A Nanobody Against a Bacterial Proteophosphoglycan

A tyrosine on one strand of the target, a proteophosphoglycan from Alphaproteobacteria, offers a binder both a ring to pack against and a hydroxyl for hydrogen bonding. Nearby lie a hydrophobic patch of strand and helix residues and loops bearing charged side chains. The binder is a 116-residue nanobody, numbered sequentially rather than by an antibody scheme. All structures and effects of substitutions here are inferred by computation, not measured.

Target sequence: MGRRVQEGDFDFFSEEIPQSALDLPVPLEGRSYCGDLDIRIDQAGVWYYNGTPIGRKEMVCLFASILMRAEDGVYWLISPTEMGRIEVEDAPFIATQIFTHGEGEDQIISFCTNVDKLITISEDVPIIMKPSPVTGVLTPYVAMPGAIEARIERAVYYDLVEHGTAMDLDDEKIFGVWSSGSFFPLGSLQDSDA

Starting nanobody: EVQLVESGGGLVQAGGSLRLFCAASGFTISNDIMAWLRQAPGKRREWVALIFSDGFALYADSVKDRFTISRDNAKNTVSLQMNSLKPEDTAIYFCARIDPGFDILWGQGTQVTVSS

Computed backbone of the complex, before any changes:
């Protein structure tokens, strides 16, 4: 049951607003805290409600459009009047298609996600290689605005690598990709020489 | 028998208000997302509002700030308060259950007519 966050709400419901809600980049006044929404996004990017996969993509896209990440890394659905916490196992979005335009340093790389969001890679929206929180394996992600993450699907990553090049940085050969005038490292070629 | 029955529709002048009700029978709504949709003459059925079991509500842009969806799990009902009605709101309004698999169960609908 959603209720506006107001003086006295804690007294009536015995439910405490978690610290994560206070760290959201939006004002809490005028919004009802609905607790945990029983939504989970698994490591394959499948959205569940009450343990059952959400079968309508339009609903997934609607919920994805109001997704926010708090400073502590917890994800929330935030509307003008409501807020509720959700679970995300790895990343909430999966990059499932790649598009490229231009060549060399003039290349522009974009991804489309499983929730139909188009993401253009730039200095402000970088590709980041880091260990997956689920597997611990070095995994490619896109850091989207608001620190929201999209994991790059394995097949898409192989396509991405086909648009990459080697570059000498600080006496080391680094493999990566150009996009929007910036270079995004993907790995060291010392490993590739083996 | 699983059933949704809408009521509260009628004729109202522009700027007026109506409250629609939906009674569920044969199942409890406590774990379901419930929704209101509408279909105007000659148009496709469109989403109006939905509400999660815990009260988290979402609205289509065309009705935002004018309509309010609410649920009463104890009475097994859903309602839609419609304020500042416009002729463009004229439609058959349907209550819907979206179960966890996101299949949709529909009611028979209730007519809302907004005269200018």
């Amino acid at each position: 049951m959603g209720r506006r966050v107001q003086e006295g709400d804690f007294d009536f419901f015995s439910e405490e607003i978690p610290q994560s809600a206070l760290d959201l980049p939006v004002p809490l006044e005028g919004r009802s805290y609905c607790g945990d929404l029983d939504i989970r996004i698994d490591q394959a990017g499948v959205w569940y409600y009450n343990g059952t996969p959400i079968g309508r993509k339009e609903m997934v896209c609607l919920f994805a459009s109001i997704l926010m990440r708090a400073e502590d890394g917890v994800y929330w659905l935030i509307s003008p009047t409501e807020m509720g916490r959700i679970e995300v196992e790895d990343a909430p979005f999966i990059a499932t298609q790649i598009f490229t335009h231009g060549e060399g340093e003039d290349q522009i790389i974009s991804f489309c996600t499983n929730v139909d969001k188009l993401i253009t890679i730039s200095e402000d929206v970088p590709i980041i290689m880091k260990p997956s929180p689920v597997t611990g394996v070095l995994t490619p992600y896109v850091a989207m605005p608001g620190a929201i993450e999209a994991r790059i699907e394995r097949a898409v990553y192989y396509d991405l690598v086909e648009h990459g090049t080697a570059m000498d940085l600080d006496d080391e050969k680094i493999f990566g990709v150009w996009s929007s005038g910036s270079f995004f490292p993907l790995g060291s070629l010392q490993d590739s020489d083996a | 028998e699983v059933q949704l029955v809408e009521s509260g529709g009628g004729l109202v002048q522009a700027g007026g208000s109506l409250r629609l009700f939906c009674a569920a029978s044969g199942f409890t709504i406590s774990n379901d997302i419930m929704a209101w949709l509408r279909q105007a003459p000659g148009k496709r059925r469109e989403w109006v509002a939905l509400i999660f079991s815990d009260g988290f509500a979402l609205y289509a842009d065309s009705v935002k700030d004018r309509f309010t969806i609410s649920r009463d799990n104890a009475k097994n009902t859903v309602s839609l308060q419609m304020n500042s009605l416009k002729p463009e709101d004229t439609a058959i309004y349907f209550c819907a259950r979206i179960d966890p698999g996101f299949d949709i169960l529909w009611g028979q609908g209730t007519q809302v007519t907004v005269s200018s």

Each variant is built on the baseline, the best design so far, and compared with it.

The first substitution, I33M, falls in CDR1, where Ile33 packs on the target's Tyr49. It raises predicted affinity. Met33 keeps that contact and also reaches the target's Met59 and Phe63, although the binder's Phe102 loses touch with Met59. A longer, flexible side chain probably fills this hydrophobic space more fully. I33M enters the baseline.

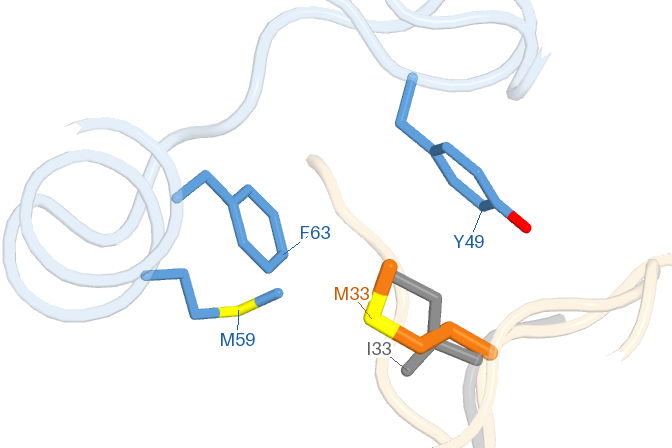
I33M beside target Tyr49, Met59 and Phe63, with the old side chain gray, the new one orange and target residues blue. The close-ups each come from a single predicted structure, whose polar contacts are dashed; the discussion ignores those that don't recur across predictions.

The next variant combines M33Y with A57T in CDR2. Met33 touches the target's Tyr49, Met59 and Phe63, while Ala57 only grazes its Ser79 and Glu82. The variant is predicted to bind far worse and is dropped. No reliable complex emerges. A rigid ring may not fit where methionine does, but the threonine could also be responsible.

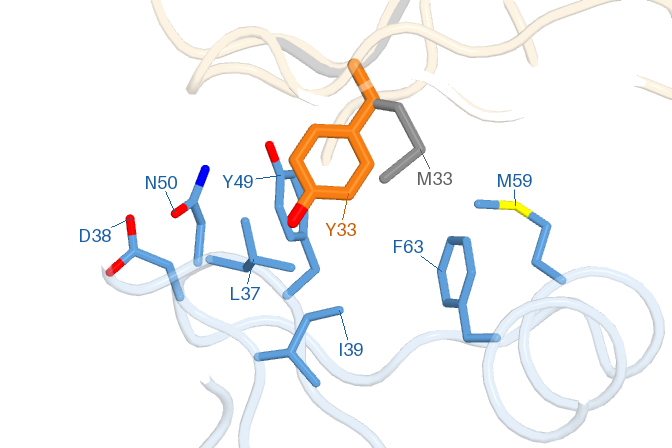
M33Y laid onto the earlier pose, near target Tyr49, Met59 and Phe63.

F52L and F102G each replace a phenylalanine. In CDR2, Phe52 packs on the target's Leu37, Ile39, Tyr49 and Phe63; in CDR3, Phe102 brushes its Gly55 and Arg56. In the model, the pair seems to favor complex formation. The binder shifts, Leu52 retains only Leu37 and Tyr49, and the backbone of Gly102 hydrogen-bonds to Arg56. Shedding a little-used ring may let CDR3 settle closer, though this variant cannot separate the two effects. Both are carried forward.

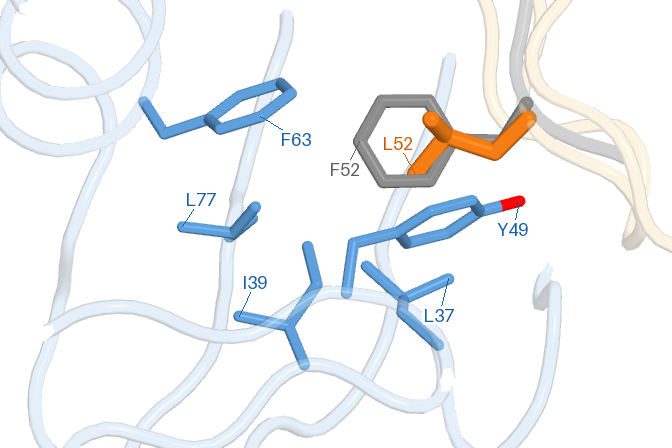
F52L among target Leu37, Ile39, Tyr49, Phe63 and Leu77.

G102S adds a small side chain to the glycine that bonds to the target's Arg56. Predicted affinity stays about level. The pose shifts, but Ser102 makes the same backbone bond, so glycine's special flexibility appears unnecessary. The baseline keeps Gly102.

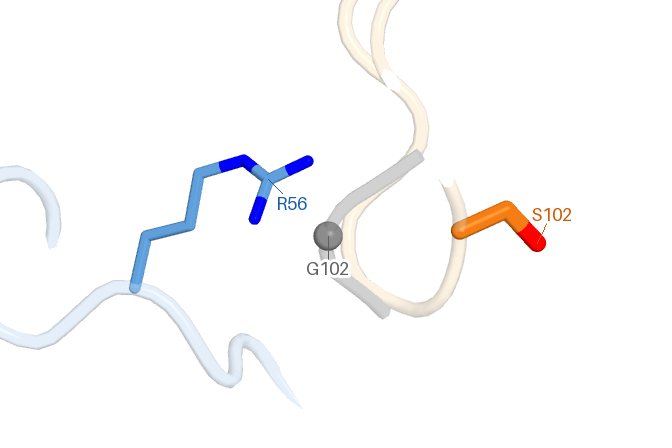
G102S beside target Arg56.

I98L and G102P both alter CDR3, where Ile98 packs on the target's Met59 and Gly102 bonds to its Arg56. This variant is expected to bind about equally well and is not adopted. Leu98 still meets Met59, but Pro102 has no steady contact. As the pose shifts, the binder's Met33 loses Met59 and its Pro100 loses the target's Tyr49 and Ile54. The contacts do not explain why these losses cost so little, but the bond to Arg56 seems dispensable.

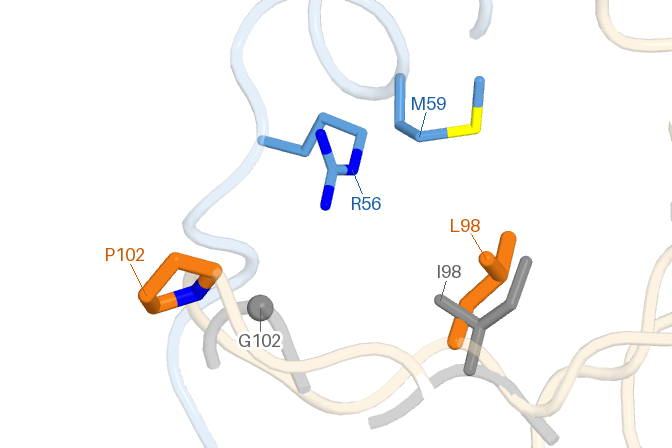
I98L and G102P with target Arg56 and Met59.

L52F restores the original ring in place of the leucine that touches the target's Leu37 and Tyr49. It seems to leave modelled complex formation essentially unaffected, so Leu52 stays. In a shifted pose, Phe52 adds the target's Ile39, Phe63 and Leu77 to no evident benefit. Since either residue serves here, the earlier gain probably came mainly from F102G.

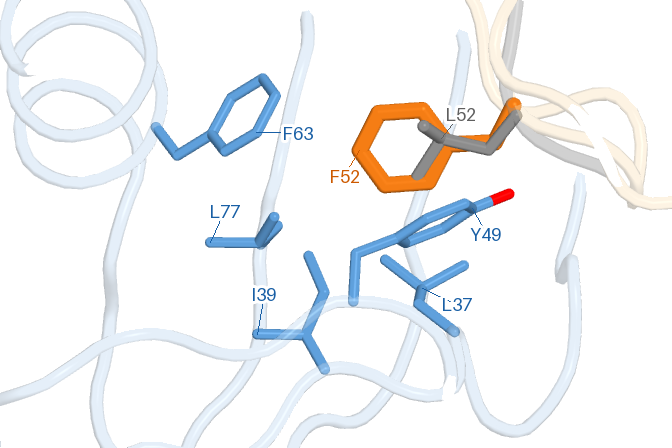
L52F among target Leu37, Ile39, Tyr49, Phe63 and Leu77.

F56Y adds a hydroxyl to the CDR2 ring that nestles among the target's Cys34, Leu37, Ile66, Leu77, Glu82 and Met83. It sharply lowers predicted affinity and is discarded. The variant has no dependable pose. This largely hydrophobic pocket probably lacks either the room or a hydrogen-bonding partner for the hydroxyl.

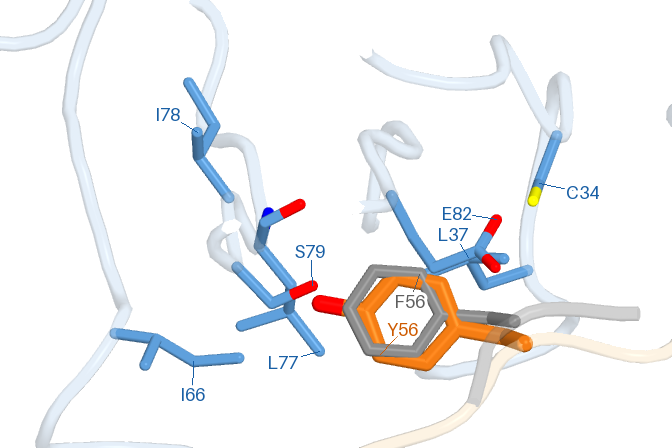
F56Y among target residues including Cys34, Leu37, Ile66, Leu77 and Glu82.

Another variant pairs F56Y with P100S. Phe56 occupies the pocket just described, while Pro100 in CDR3 packs on the target's Tyr49, Thr52 and Ile54 and shares a backbone hydrogen bond with its Gly55. The variant is predicted to bind much worse, and the baseline stands. Again the complex cannot be placed with confidence. F56Y does this by itself, so the effect of the serine remains unknown.

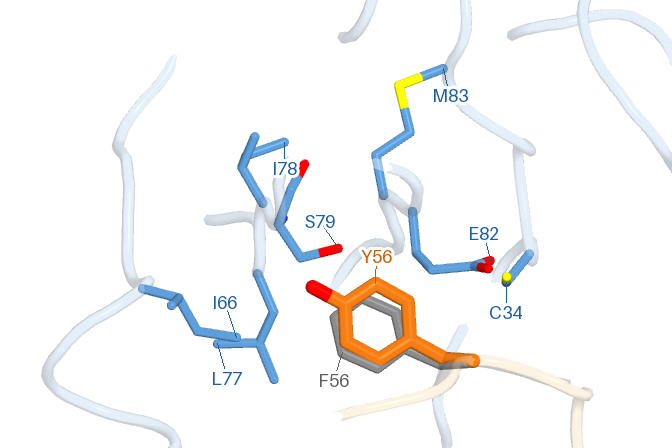
F56Y laid onto the earlier pose, near target Cys34, Ile66, Leu77, Glu82 and Met83.

D54K reverses the charge of a CDR2 residue that rests on the target's Leu37. The substitution is computed to favor complex formation. Lys54 forms a salt bridge with the target's Asp38 and a hydrogen bond to the backbone of its Asp36, and the binder's Ala57 gains a backbone bond to the target's Glu82. Beside this acidic loop, lysine likely turns repulsion into attraction. D54K joins the baseline.

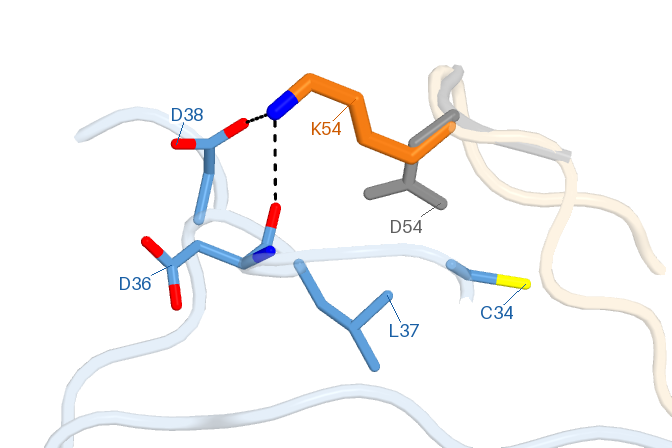
D54K near target Cys34, Asp36, Leu37 and Asp38, with the old binder laid onto the new pose.

L50H changes the CDR2 leucine that packs on the target's Phe63. Predicted affinity falls steeply, and Leu50 is retained. His50 loses Phe63 and only skims the target's Leu62. A polar imidazole is probably a poor match for this hydrophobic helix face.

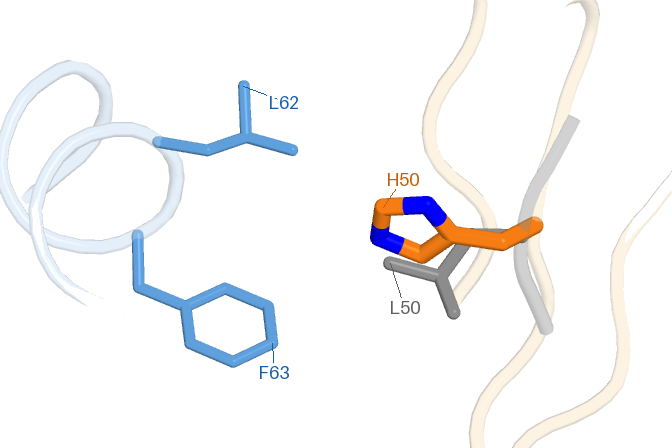
L50H beside target Leu62 and Phe63.

G55N alters a CDR2 glycine in slight contact with the target's Cys34 and Glu82. The variant is expected to bind about as well and is not kept. Asn55 is equally peripheral, and the target's Leu37 merely trades contact with Leu52 for contact with Lys54. The new side chain apparently finds little to engage.

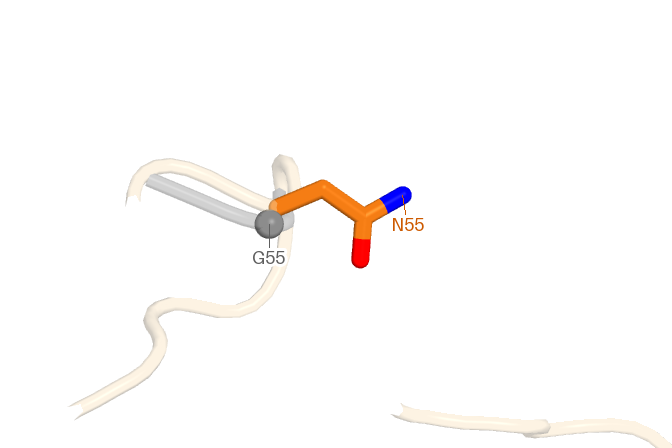
G55N, with no target residue close enough to be drawn.

I104V shortens a CDR3 side chain that lies against the target's Arg56. Modelled complex formation seems little changed, and Ile104 remains. Val104 hardly reaches the arginine, which suggests that this packing contributes little.

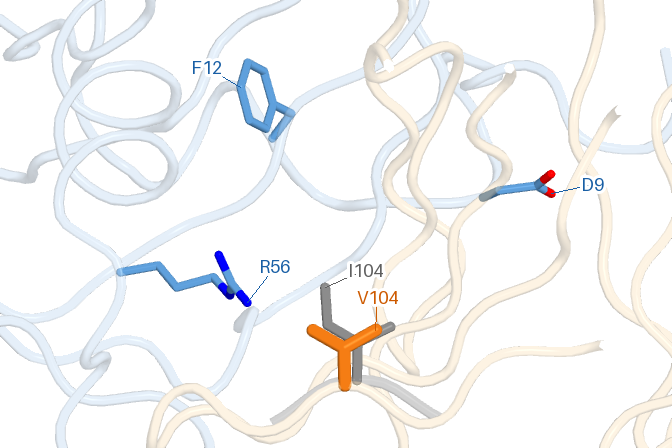
I104V near target Asp9, Phe12 and Arg56.

F56L puts an aliphatic side chain in place of the ring in the pocket around the target's Leu77 and Met83. Predicted affinity stays near that of the baseline, which keeps Phe56. Leu56 holds the target's Leu37, Leu77, Glu82 and Met83 but gives up Cys34 and Ile66, while the binder's Leu52 gains the target's Phe63. Taken with the tyrosine result, this suggests that the pocket needs a nonpolar occupant, though not necessarily an aromatic one.

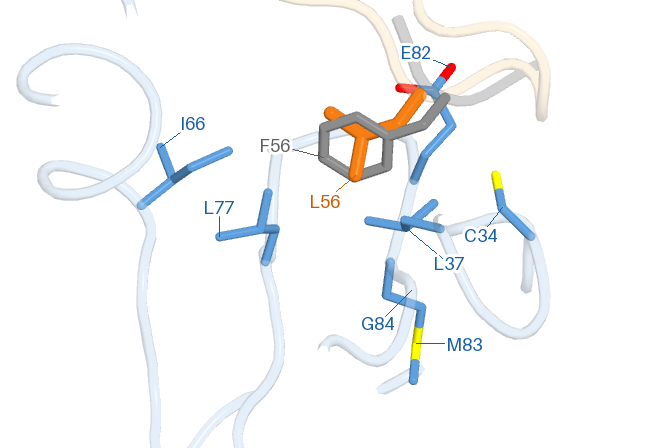
F56L among target residues including Cys34, Leu37, Ile66, Leu77, Glu82 and Met83.

L58I and P100Y come together. Leu58 in CDR2 packs on the target's Leu62, Phe63 and Ile66, and Pro100 lies along its Tyr49, Thr52, Ile54 and Gly55. The variant is predicted to bind far worse and is set aside. The pose shifts; Ile58 keeps the same partners, whereas Tyr100 loses Ile54 and the backbone bond to Gly55. Replacing the compact proline is the likelier cause, but neither substitution is tested alone.

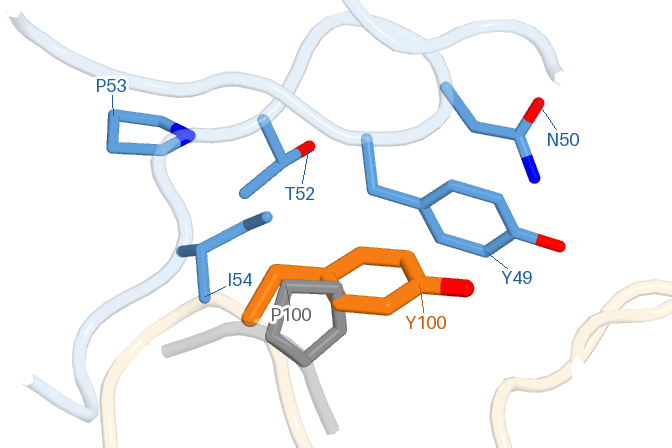
P100Y beside target Tyr49, Asn50, Thr52, Pro53 and Ile54.

L52Y and F56N replace the leucine on the target's Leu37 and Tyr49 and the phenylalanine in the neighboring pocket. The pair strongly disfavors complex formation in the model and is not carried forward. No convincing pose results. Both put polar groups against hydrophobic surface, and either could be at fault.

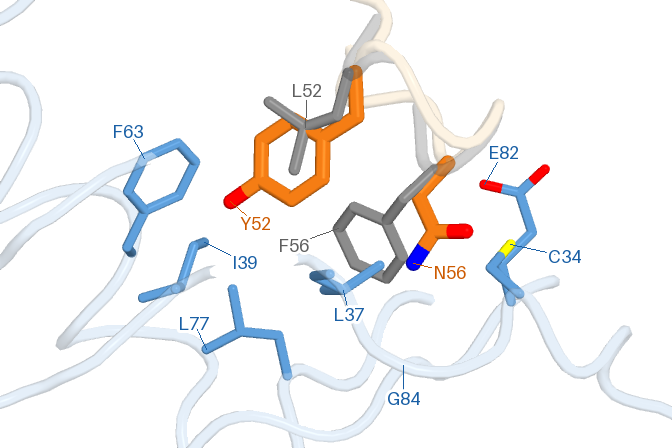
F56N and L52Y laid onto the earlier pose, near target Cys34, Leu37, Ile39, Phe63 and Leu77.

D32M and S53W change CDR1 and CDR2, respectively. Asp32 has no steady target contact, while Ser53 hydrogen-bonds to the target's Tyr49 through both backbone and side chain. Together they greatly lower predicted affinity, leaving the baseline unchanged. Met32 also lacks a steady contact. Trp53 packs on the target's Asp38 and Tyr49 and keeps the backbone bond, but loses the side-chain bond. That loss, or the added bulk, may explain the drop, although an indirect effect of D32M cannot be excluded.

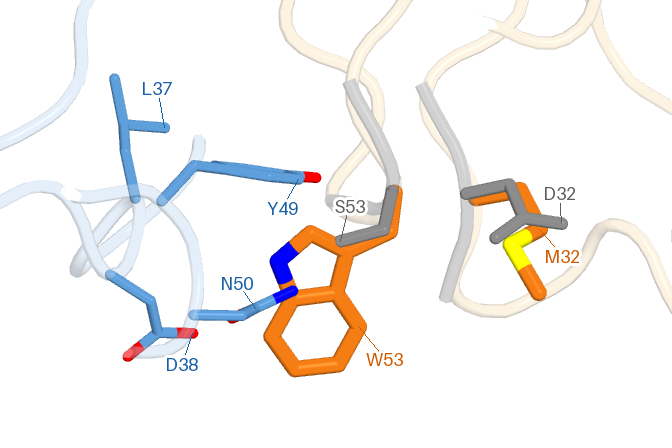
S53W and D32M with target Leu37, Asp38, Tyr49 and Asn50.

The best design overall carries I33M, F52L, D54K and F102G. It is predicted to bind far better than the starting nanobody, with moderate confidence in the modelled interface.

Final nanobody: EVQLVESGGGLVQAGGSLRLFCAASGFTISNDMMAWLRQAPGKRREWVALILSKGFALYADSVKDRFTISRDNAKNTVSLQMNSLKPEDTAIYFCARIDPGGDILWGQGTQVTVSS

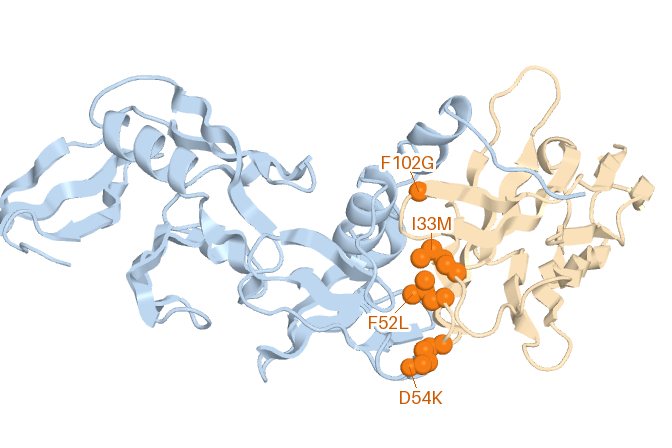
The final complex, with the target pale blue, the binder pale orange and side chains that differ from the start as orange spheres.

For this target, the predictions favor a nonpolar core centered on CDR2. Binder position 56 takes phenylalanine or leucine in the pocket, and position 52 takes either beside the target's Tyr49. The binder's Leu50 and Leu58, with framework Trp47, cover the target's Leu62 and Phe63, while methionine at position 33 spans its Tyr49 and Met59. Around this core, the predictions favor lysine at 54 facing the target's Asp38 and a small residue at 102. Ser53 and Pro100 are best retained, though the evidence comes only from paired substitutions, whereas binder positions 55 and 104 tolerate modest changes. The clearest things to avoid are tyrosine at 56, histidine at 50 and an acidic side chain at 54; bulky rings at 33, 53 and 100 are also suspect.